Interviewer: How does a nanobody grip a site where aromatic and aliphatic side chains lie among charged ones, on strands and loops alike? The target is a DUF1579 domain-containing protein from Sphingomonadaceae.

Target: MTPSLALFVALQAAAPESAPPALAPELQPLAFLVGSCWRATFPGTAIVNTHCYSAMHGGRHVRNRHIVEGAPGPYSGETIFRWDPERAQIRYDYWGSDGGYSTGTVVATDDGLSFPEESYLGVRGQRLTMRAAMRDVGPEGYEGSSEMREGEGWREMWRMRFTRIGPAPAGD

Starting nanobody: DVQLQESGGGLVQAGGSLRLSCAASGSLFDFSSVGWWRQAPGKEREFVARILYDGTTDLADSVKGRFTISIDSAENTLALQMNRLKPEDTAVYYCFAFLSQYYWGQGTQVTVSS

Predicted structure:
């Protein structure tokens, strides 16, 4: 038993409805994303990045599918989030259409989510470490950002505003 | 920010050549693809050329046979060789790198006079 789980149960008393869209209790930090698609546009272009989040397997997993469109040969990727009971963490795996693969964790923050360290493995065996955040979360959008590890520090890779554009398709 | 810096733009007569370069703060080989887009006045940015992670190159139909894209691994720079330039090639040219998202440079102006 952990103090954070007991604290969440106590706070749940202020929310009389059942947990939203049938997510496992440990995946509730992701609930604001689930059921919706979110889009950002690269400034000065017609290129869009659309992320859709859906529940899977009775809420034991969350699927994110994204597609980057408006360039020749669109790019897509898929993330599966799950609870790791051994480490008491929300973990995810990401597969890109170029064959790249990432793993990482996600934690709730006061105004969104933190992705404190992502390990990327490219198809040529290159390894990168990244981190990301979603901040200023509201019903219509959030600010996303990503940083890459560079030496002992971090370099911002991108920062973009994502807006909710509608419902997500079913996850399974 | 990924630091991408373009150079080599300028004014050239139709039929001439220019070579654009793009320097990156990290290894260009860390990205899934790297390349160039351009934006003419009053238009949206359009694709020009890219090199994919497997070395494959893609060029827009409008520049095939005239433009060549390459990476200089020793200098860690991306280059765009532009030959037989036309007034329609006049634009701000943006270097990009892609790793699940696009990362853009600030752009360099190319002007082709008739």
């Amino acid at each position: 038993m952990t103090p954070s789980l007991a604290l969440f149960v106590a706070l749940q008393a202020a929310a009389p409805e059942s947990a939203p869209p049938a997510l496992a209790p440990e995946l509730q930090p992701l609930a604001f994303l689930v059921g919706s698609c979110w889009r950002a546009t690269f400034p000065g272009t017609a290129i869009v990045n659309t992320h859709c989040y859906s529940a899977m397997h009775g809420g034991r997993h969350v699927r994110n599918r994204h597609i980057v469109e408006g360039a020749p040969g669109p790019y897509s990727g898929e993330t599966i989030f799950r609870w790791d009971p051994e480490r008491a963490q929300i973990r995810y795996d990401y597969w890109g259409s170029d064959g790249g693969y990432s793993t990482g964790t996600v934690v709730a923050t006061d105004d969104g989510l933190s992705f404190p360290e992502e390990s990327y493995l490219g198809v040529r065996g290159q390894r990168l470490t990244m981190r990301a955040a979603m901040r200023d979360v509201g019903p219509e959008g959030y600010e996303g950002s990503s940083e890459m590890r560079e030496g002992e520090g971090w370099r911002e890779m991108w920062r973009m505003r994502f807006t909710r554009i509608g419902p997500a398709p079913a996850g399974d | 920010d990924v630091q991408l810096q373009e150079s080599g733009g300028g004014l050239v007569q139709a039929g001439g050549s220019l070579r654009l370069s793009c320097a990156a703060s990290g290894s260009l080989f860390d990205f899934s693809s790297v390349g160039w887009w351009r934006q003419a006045p009053g238009k949206e940015r359009e694709f020009v050329a890219r090199i994919l992670y497997d070395g494959t190159t893609d060029l827009a139909d409008s520049v095939k046979g005239r433009f060549t894209i390459s990476i200089d691994s020793a200098e860690n720079t991306l280059a765009l060789q532009m030959n037989r330039l036309k007034p329609e090639d006049t634009a701000v040219y943006y270097c990009f790198a892609f790793l699940s998202q696009y990362y853009w440079g600030q752009g360099t102006q190319v002007t082709v006079s008739s």

Designer: It has to cover greasy surface without stranding polar groups. Every structure and outcome here is computed, not measured. Numbering runs sequentially along each chain, without an antibody scheme, and each variant is compared with the best design so far, the template.

Interviewer: Take the binder's phenylalanine 29 to leucine, in CDR1. Its backbone hydrogen-bonds to target Arg124.

Designer: Predicted affinity is about the same, so the template stays. Leu29 only grazes target Arg124 and Gln126, suggesting the ring contributes little.

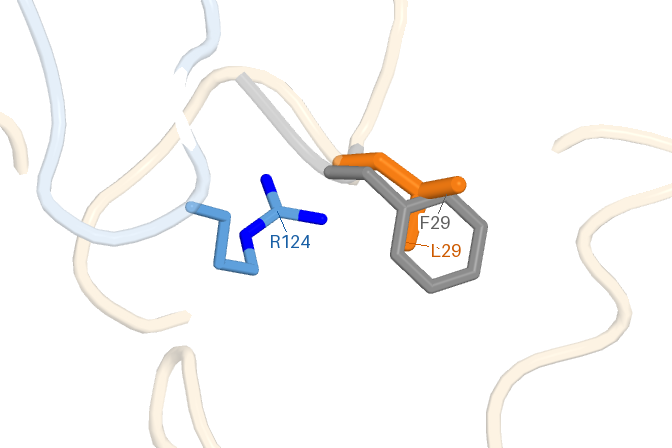
Phenylalanine 29 to leucine, with the old side chain gray, the new one orange and target Arg124 blue. Each close-up shows one of several predicted models, with close polar atoms joined by dashes; the text counts only contacts that most of the models share.

Interviewer: In CDR3, what about leucine 99 to phenylalanine with glutamine 101 to lysine? Leu99 rests on target Tyr120, and Gln101 on target Phe42 and Trp158.

Designer: Predicted binding is far weaker, with no reliable pose. Crowding or a charge among aromatic rings could be responsible.

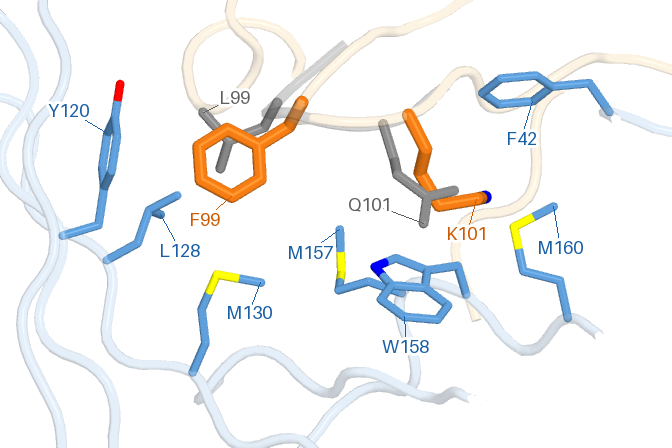
Leucine 99 to phenylalanine and glutamine 101 to lysine, near target Phe42, Tyr120 and Trp158.

Interviewer: And phenylalanine 29 to tryptophan, serine 100 to asparagine and tyrosine 102 to arginine? On the target, Phe29 meets Arg124, Ser100 meets Tyr75, and Tyr102 covers Phe42, Ile47 and Val68.

Designer: That is a much poorer predicted binder, of uncertain placement. Arginine seems ill suited to that hydrophobic patch, though any of the swaps may contribute.

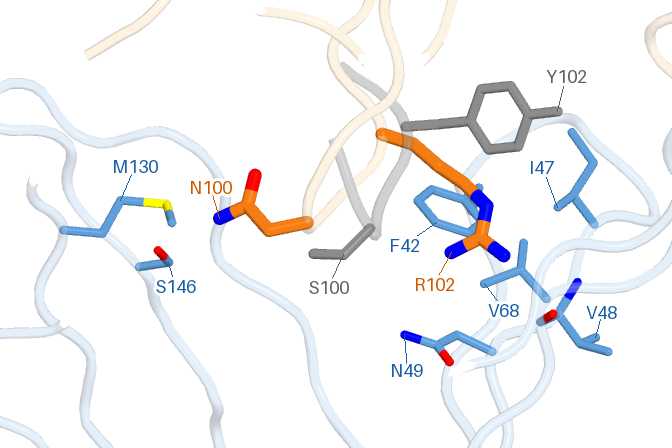
Tyrosine 102 to arginine and serine 100 to asparagine, overlaid on the earlier pose near target Phe42, Ile47 and Val68.

Interviewer: Phenylalanine 31 to tyrosine? This CDR1 residue just brushes target Arg124.

Designer: It is predicted to bind more tightly and becomes the template. Tyr31 lies against target Met157, and its backbone hydrogen-bonds to Arg124. Binder Gln3 also reaches target Arg155, and binder Gln101 hydrogen-bonds to target Asn49. The hydroxyl has no evident partner, so the benefit may come from how the loop settles.

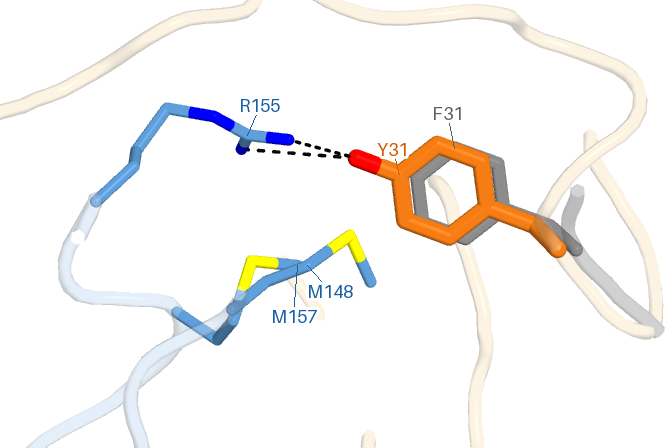
Phenylalanine 31 to tyrosine, beside target Met148, Arg155 and Met157.

Interviewer: What of serine 100 to methionine with tyrosine 102 to methionine? Ser100 now touches target Tyr75 and Tyr94, and Tyr102's patch includes target Ala71.

Designer: Predicted affinity is far lower, and no dependable pose emerges. A flexible chain may replace the flat ring poorly, but neither swap is isolated.

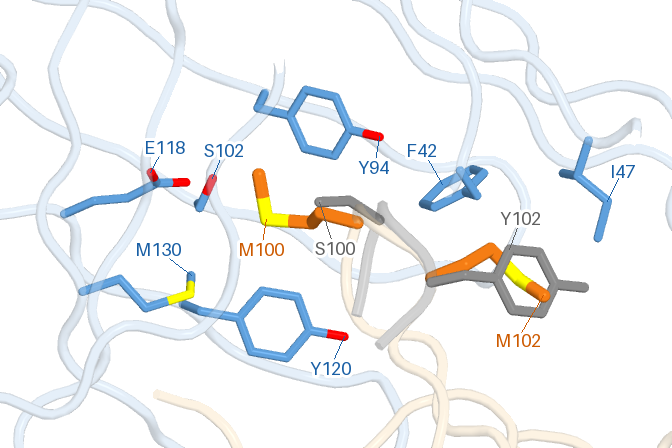
Serine 100 and tyrosine 102 each to methionine, near target Phe42, Ile47 and Tyr94.

Interviewer: Phenylalanine 98 to tyrosine with serine 100 to tryptophan? Both old CDR3 residues touch target Tyr75, and Phe98 also meets target Val68.

Designer: This variant is predicted to bind much more weakly. Its contacts are uncertain, but a rigid indole or an added hydroxyl may fit badly there.

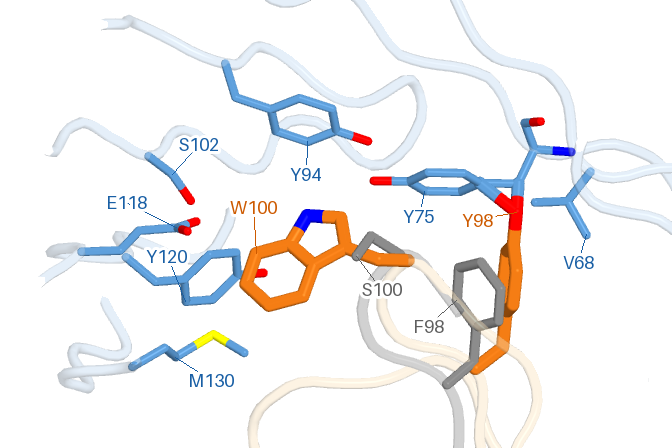
Serine 100 to tryptophan and phenylalanine 98 to tyrosine, near target Val68, Tyr75 and Tyr94.

Interviewer: Consider tyrosine 31 to glutamine, tyrosine 53 to glutamine and tyrosine 102 to leucine. Tyr53, in CDR2, contacts target Asp98, Val123 and Arg124, while the others cover target Met157 and the Phe42 patch.

Designer: Predicted binding is far weaker, without a trustworthy pose. Removing three rings together probably sacrifices too much packing.

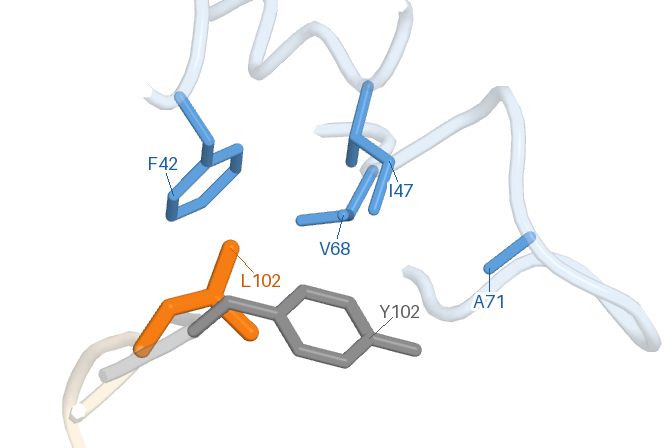
Tyrosine 102 to leucine, overlaid on the earlier pose beside target Phe42, Ile47, Val68 and Ala71.

Interviewer: Tyrosine 31 to asparagine with tyrosine 102 to histidine, facing that same Met157 and Phe42 patch?

Designer: It is a far poorer predicted binder and cannot be placed reliably. Histidine keeps a ring, but perhaps one too small and polar.

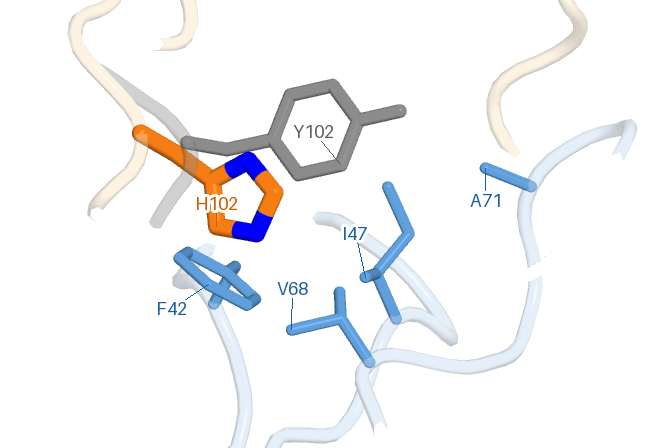
Tyrosine 102 to histidine, overlaid on the earlier pose beside target Phe42, Ile47, Val68 and Ala71.

Interviewer: Glutamine 101 to isoleucine alone? Gln101 lies against target Phe42 and Trp158 and hydrogen-bonds to Asn49.

Designer: Predicted affinity is much lower, and here one swap is responsible. No convincing pose remains. I infer that the spot suits a slender chain with a polar tip, whereas isoleucine branches early and its side chain cannot hydrogen-bond.

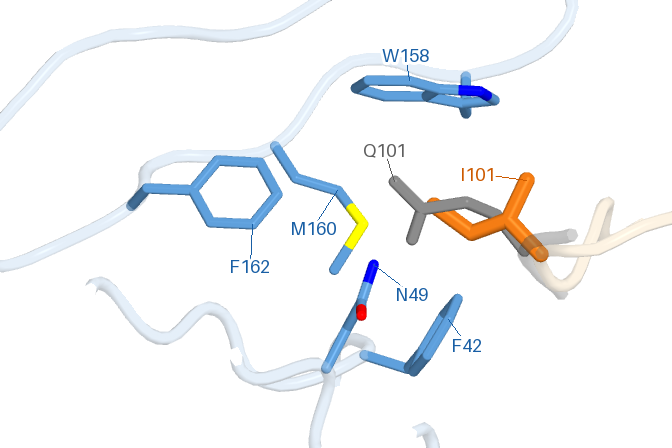
Glutamine 101 to isoleucine, among target Phe42, Asn49 and Trp158.

Interviewer: Tyrosine 53 to arginine with tyrosine 102 to methionine? The first sits on target Asp98 and Val123, the second on the Phe42 patch.

Designer: Predicted binding is much weaker, with the pose unresolved. Losing Tyr102 is a recurring suspect, though always alongside other swaps.

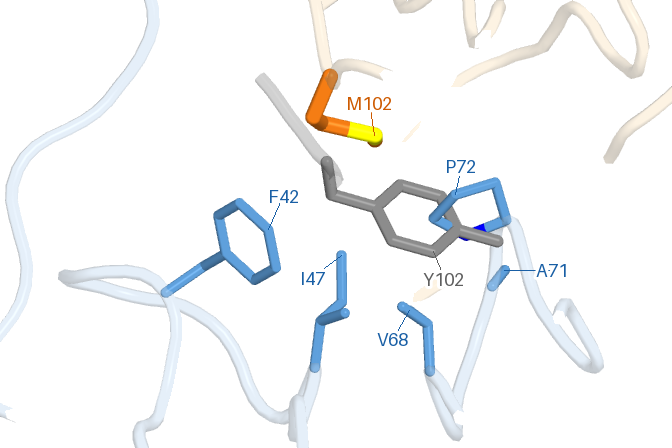
Tyrosine 102 to methionine, near target Phe42, Ile47 and Val68.

Interviewer: How about arginine 50 to isoleucine, serine 100 to alanine and tyrosine 103 to phenylalanine? Arg50, in CDR2, hydrogen-bonds to target Pro72's backbone. In CDR3, Ser100 touches target Tyr75 and Tyr94, and Tyr103 target Met157.

Designer: Predicted affinity is higher, and all three enter the template. The pose shifts: Ile50 meets target Pro72, Ala100 meets target Tyr120, and Phe103 spans target Met148 and Met157. Added hydrophobic packing may outweigh contacts lost elsewhere, but no single swap earns the credit.

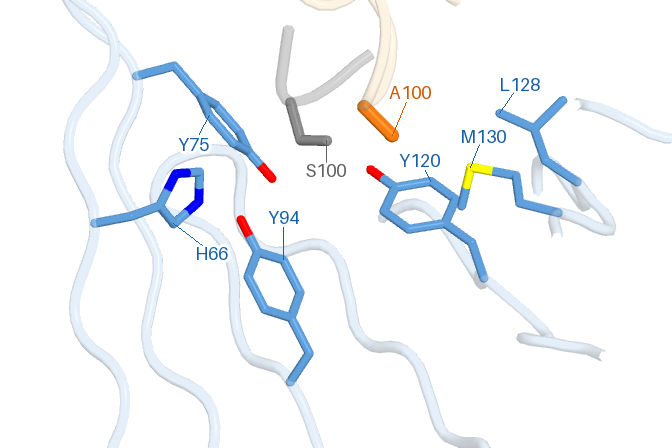
Serine 100 to alanine, near target Tyr75, Tyr94 and Tyr120.

Interviewer: Phenylalanine 98 to tryptophan with leucine 99 to aspartate? Phe98 touches target Tyr75, and Leu99 target Tyr120, Gln126 and Leu128.

Designer: The pair is predicted to bind more weakly. Trp98 keeps its partner. Asp99 hydrogen-bonds to target Tyr120 and Gln126 but sits near target Asp98, so repulsion may cost more than those bonds return.

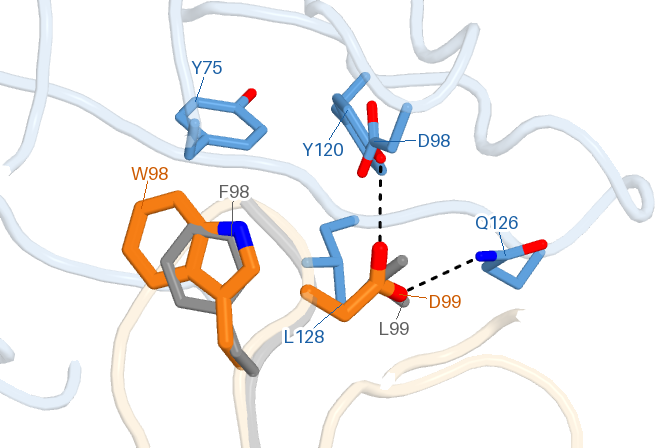
Leucine 99 to aspartate and phenylalanine 98 to tryptophan, near target Tyr75, Asp98 and Tyr120.

Interviewer: Phenylalanine 29 to glutamine? In this template, Phe29 only skims target Arg124.

Designer: Predicted binding is essentially unchanged, and Phe29 stays. Glutamine skims the same residue, consistent with a peripheral position.

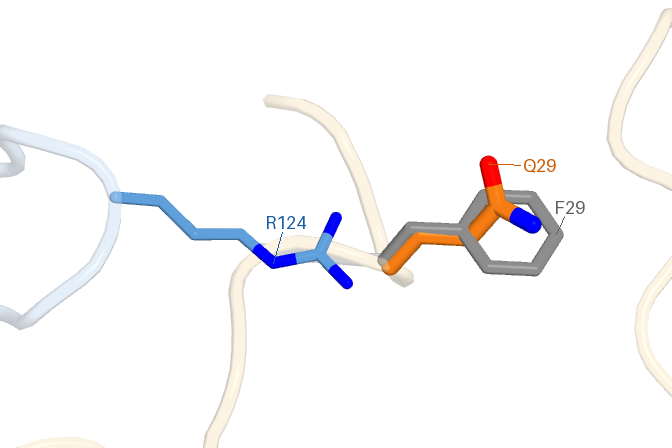
Phenylalanine 29 to glutamine, beside target Arg124.

Interviewer: Isoleucine 50 to arginine with alanine 100 to lysine? They currently touch target Pro72 and Tyr120, respectively.

Designer: This is a better predicted binder and the new template. The pose shifts, and Arg50 regains its bond to target Pro72's backbone. Lys100 lies along target Tyr94 and Tyr120, hydrogen-bonds to target Ser102 and forms a salt bridge with target Glu118. Lysine plausibly suits this pocket because its carbon chain passes the rings while its charge reaches polar partners, though Arg50 may help too.

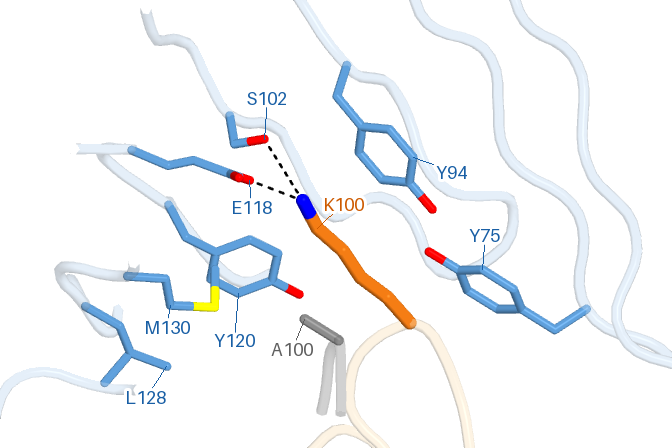
Alanine 100 to lysine, among target Tyr94, Ser102, Glu118 and Tyr120.

Interviewer: Aspartate 30 to serine, lysine 100 to serine and phenylalanine 103 to tyrosine? Asp30, in CDR1, touches target Leu128, Lys100 fills that pocket, and Phe103 meets target Met157.

Designer: Predicted affinity is far lower. Ser30 hardly reaches the target, Ser100 touches target Tyr75, and Tyr103 covers target Met157 and Trp158. The lost salt bridge is my leading explanation, although the swaps come together.

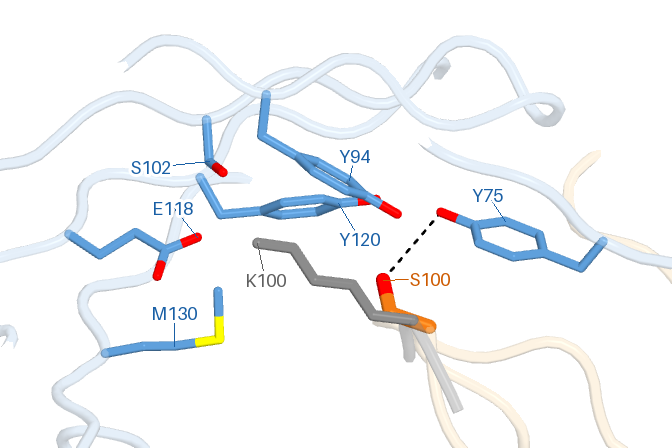
Lysine 100 to serine, near target Tyr75, Ser102 and Glu118.

Interviewer: Phenylalanine 29 to tyrosine? Its backbone again hydrogen-bonds to target Arg124.

Designer: Predicted binding is weaker. That bond survives, but the pose shifts: binder Gln3 and Ser25 leave target Arg155, and binder Asp1 approaches the like-charged target Glu150. Local contacts don't explain why a hydroxyl does this.

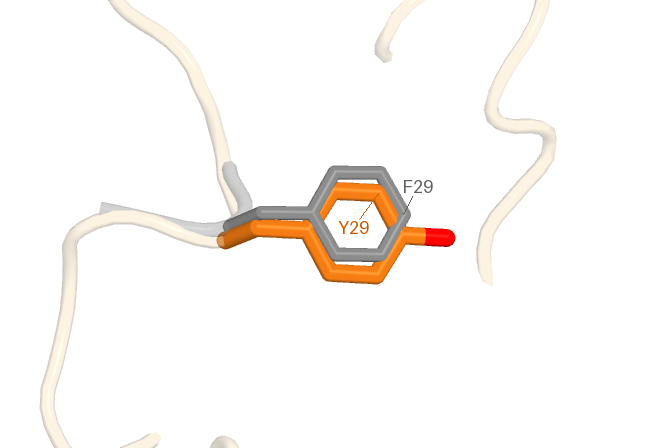
Phenylalanine 29 to tyrosine, with the old binder overlaid on the new pose and no target residue close enough to draw.

Interviewer: Arginine 50 to tryptophan, where arginine bonds to target Pro72's backbone?

Designer: It is predicted to bind more weakly. Trp50 merely grazes target Gly73, apparently giving up the hydrogen bond without useful packing in return.

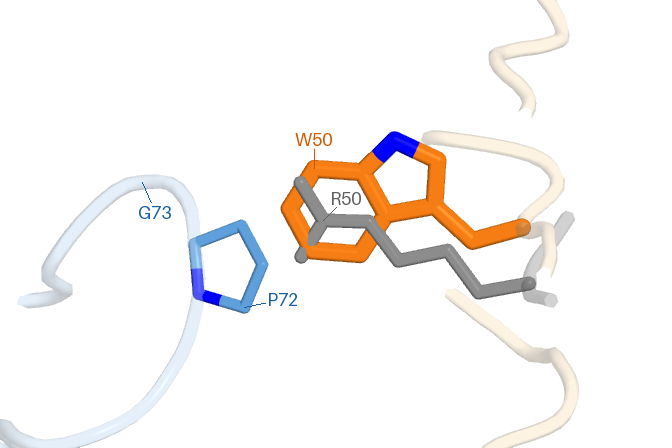
Arginine 50 to tryptophan, beside target Pro72 and Gly73.

Interviewer: Which design is best overall?

Designer: The template carrying Tyr31, Lys100 and Phe103, with the original Arg50 restored. It is predicted to bind far more tightly than the start, with a confidently modelled interface.

Final nanobody: DVQLQESGGGLVQAGGSLRLSCAASGSLFDYSSVGWWRQAPGKEREFVARILYDGTTDLADSVKGRFTISIDSAENTLALQMNRLKPEDTAVYYCFAFLKQYFWGQGTQVTVSS

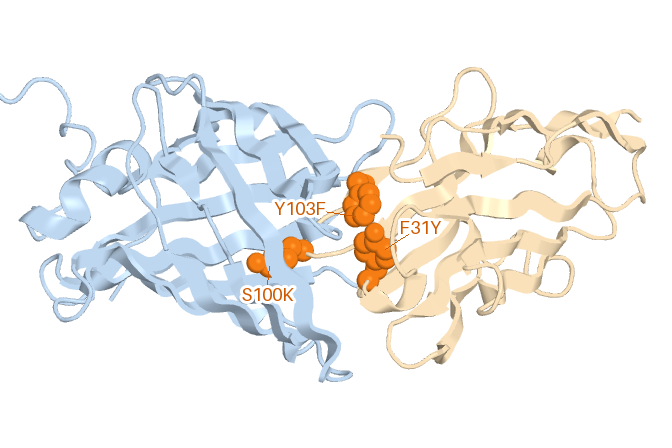
The final complex, with the target pale blue, the binder pale orange and side chains that differ from the start as orange spheres.

Interviewer: So what does this target want from a binder?

Designer: The predictions favor an interface carried by CDR3: Phe98 on target Tyr75, leucine at 99 on target Tyr120, lysine at 100 reaching target Glu118, glutamine at 101 against target Phe42 and Trp158, tyrosine at 102 on the hydrophobic patch, and a ring at 103 on target Met157. Binder framework residues Trp37 and Trp104 add cover over target Ile47. In the binder's other loops, the predictions favor Tyr31 and retain Tyr53 and Arg50, while position 29 tolerates leucine or glutamine.

They disfavor isoleucine at 101, tyrosine at 29 and tryptophan at 50. Less certainly, since those swaps come in combinations, they argue against an acid at 99 and against replacing Lys100 or Tyr102.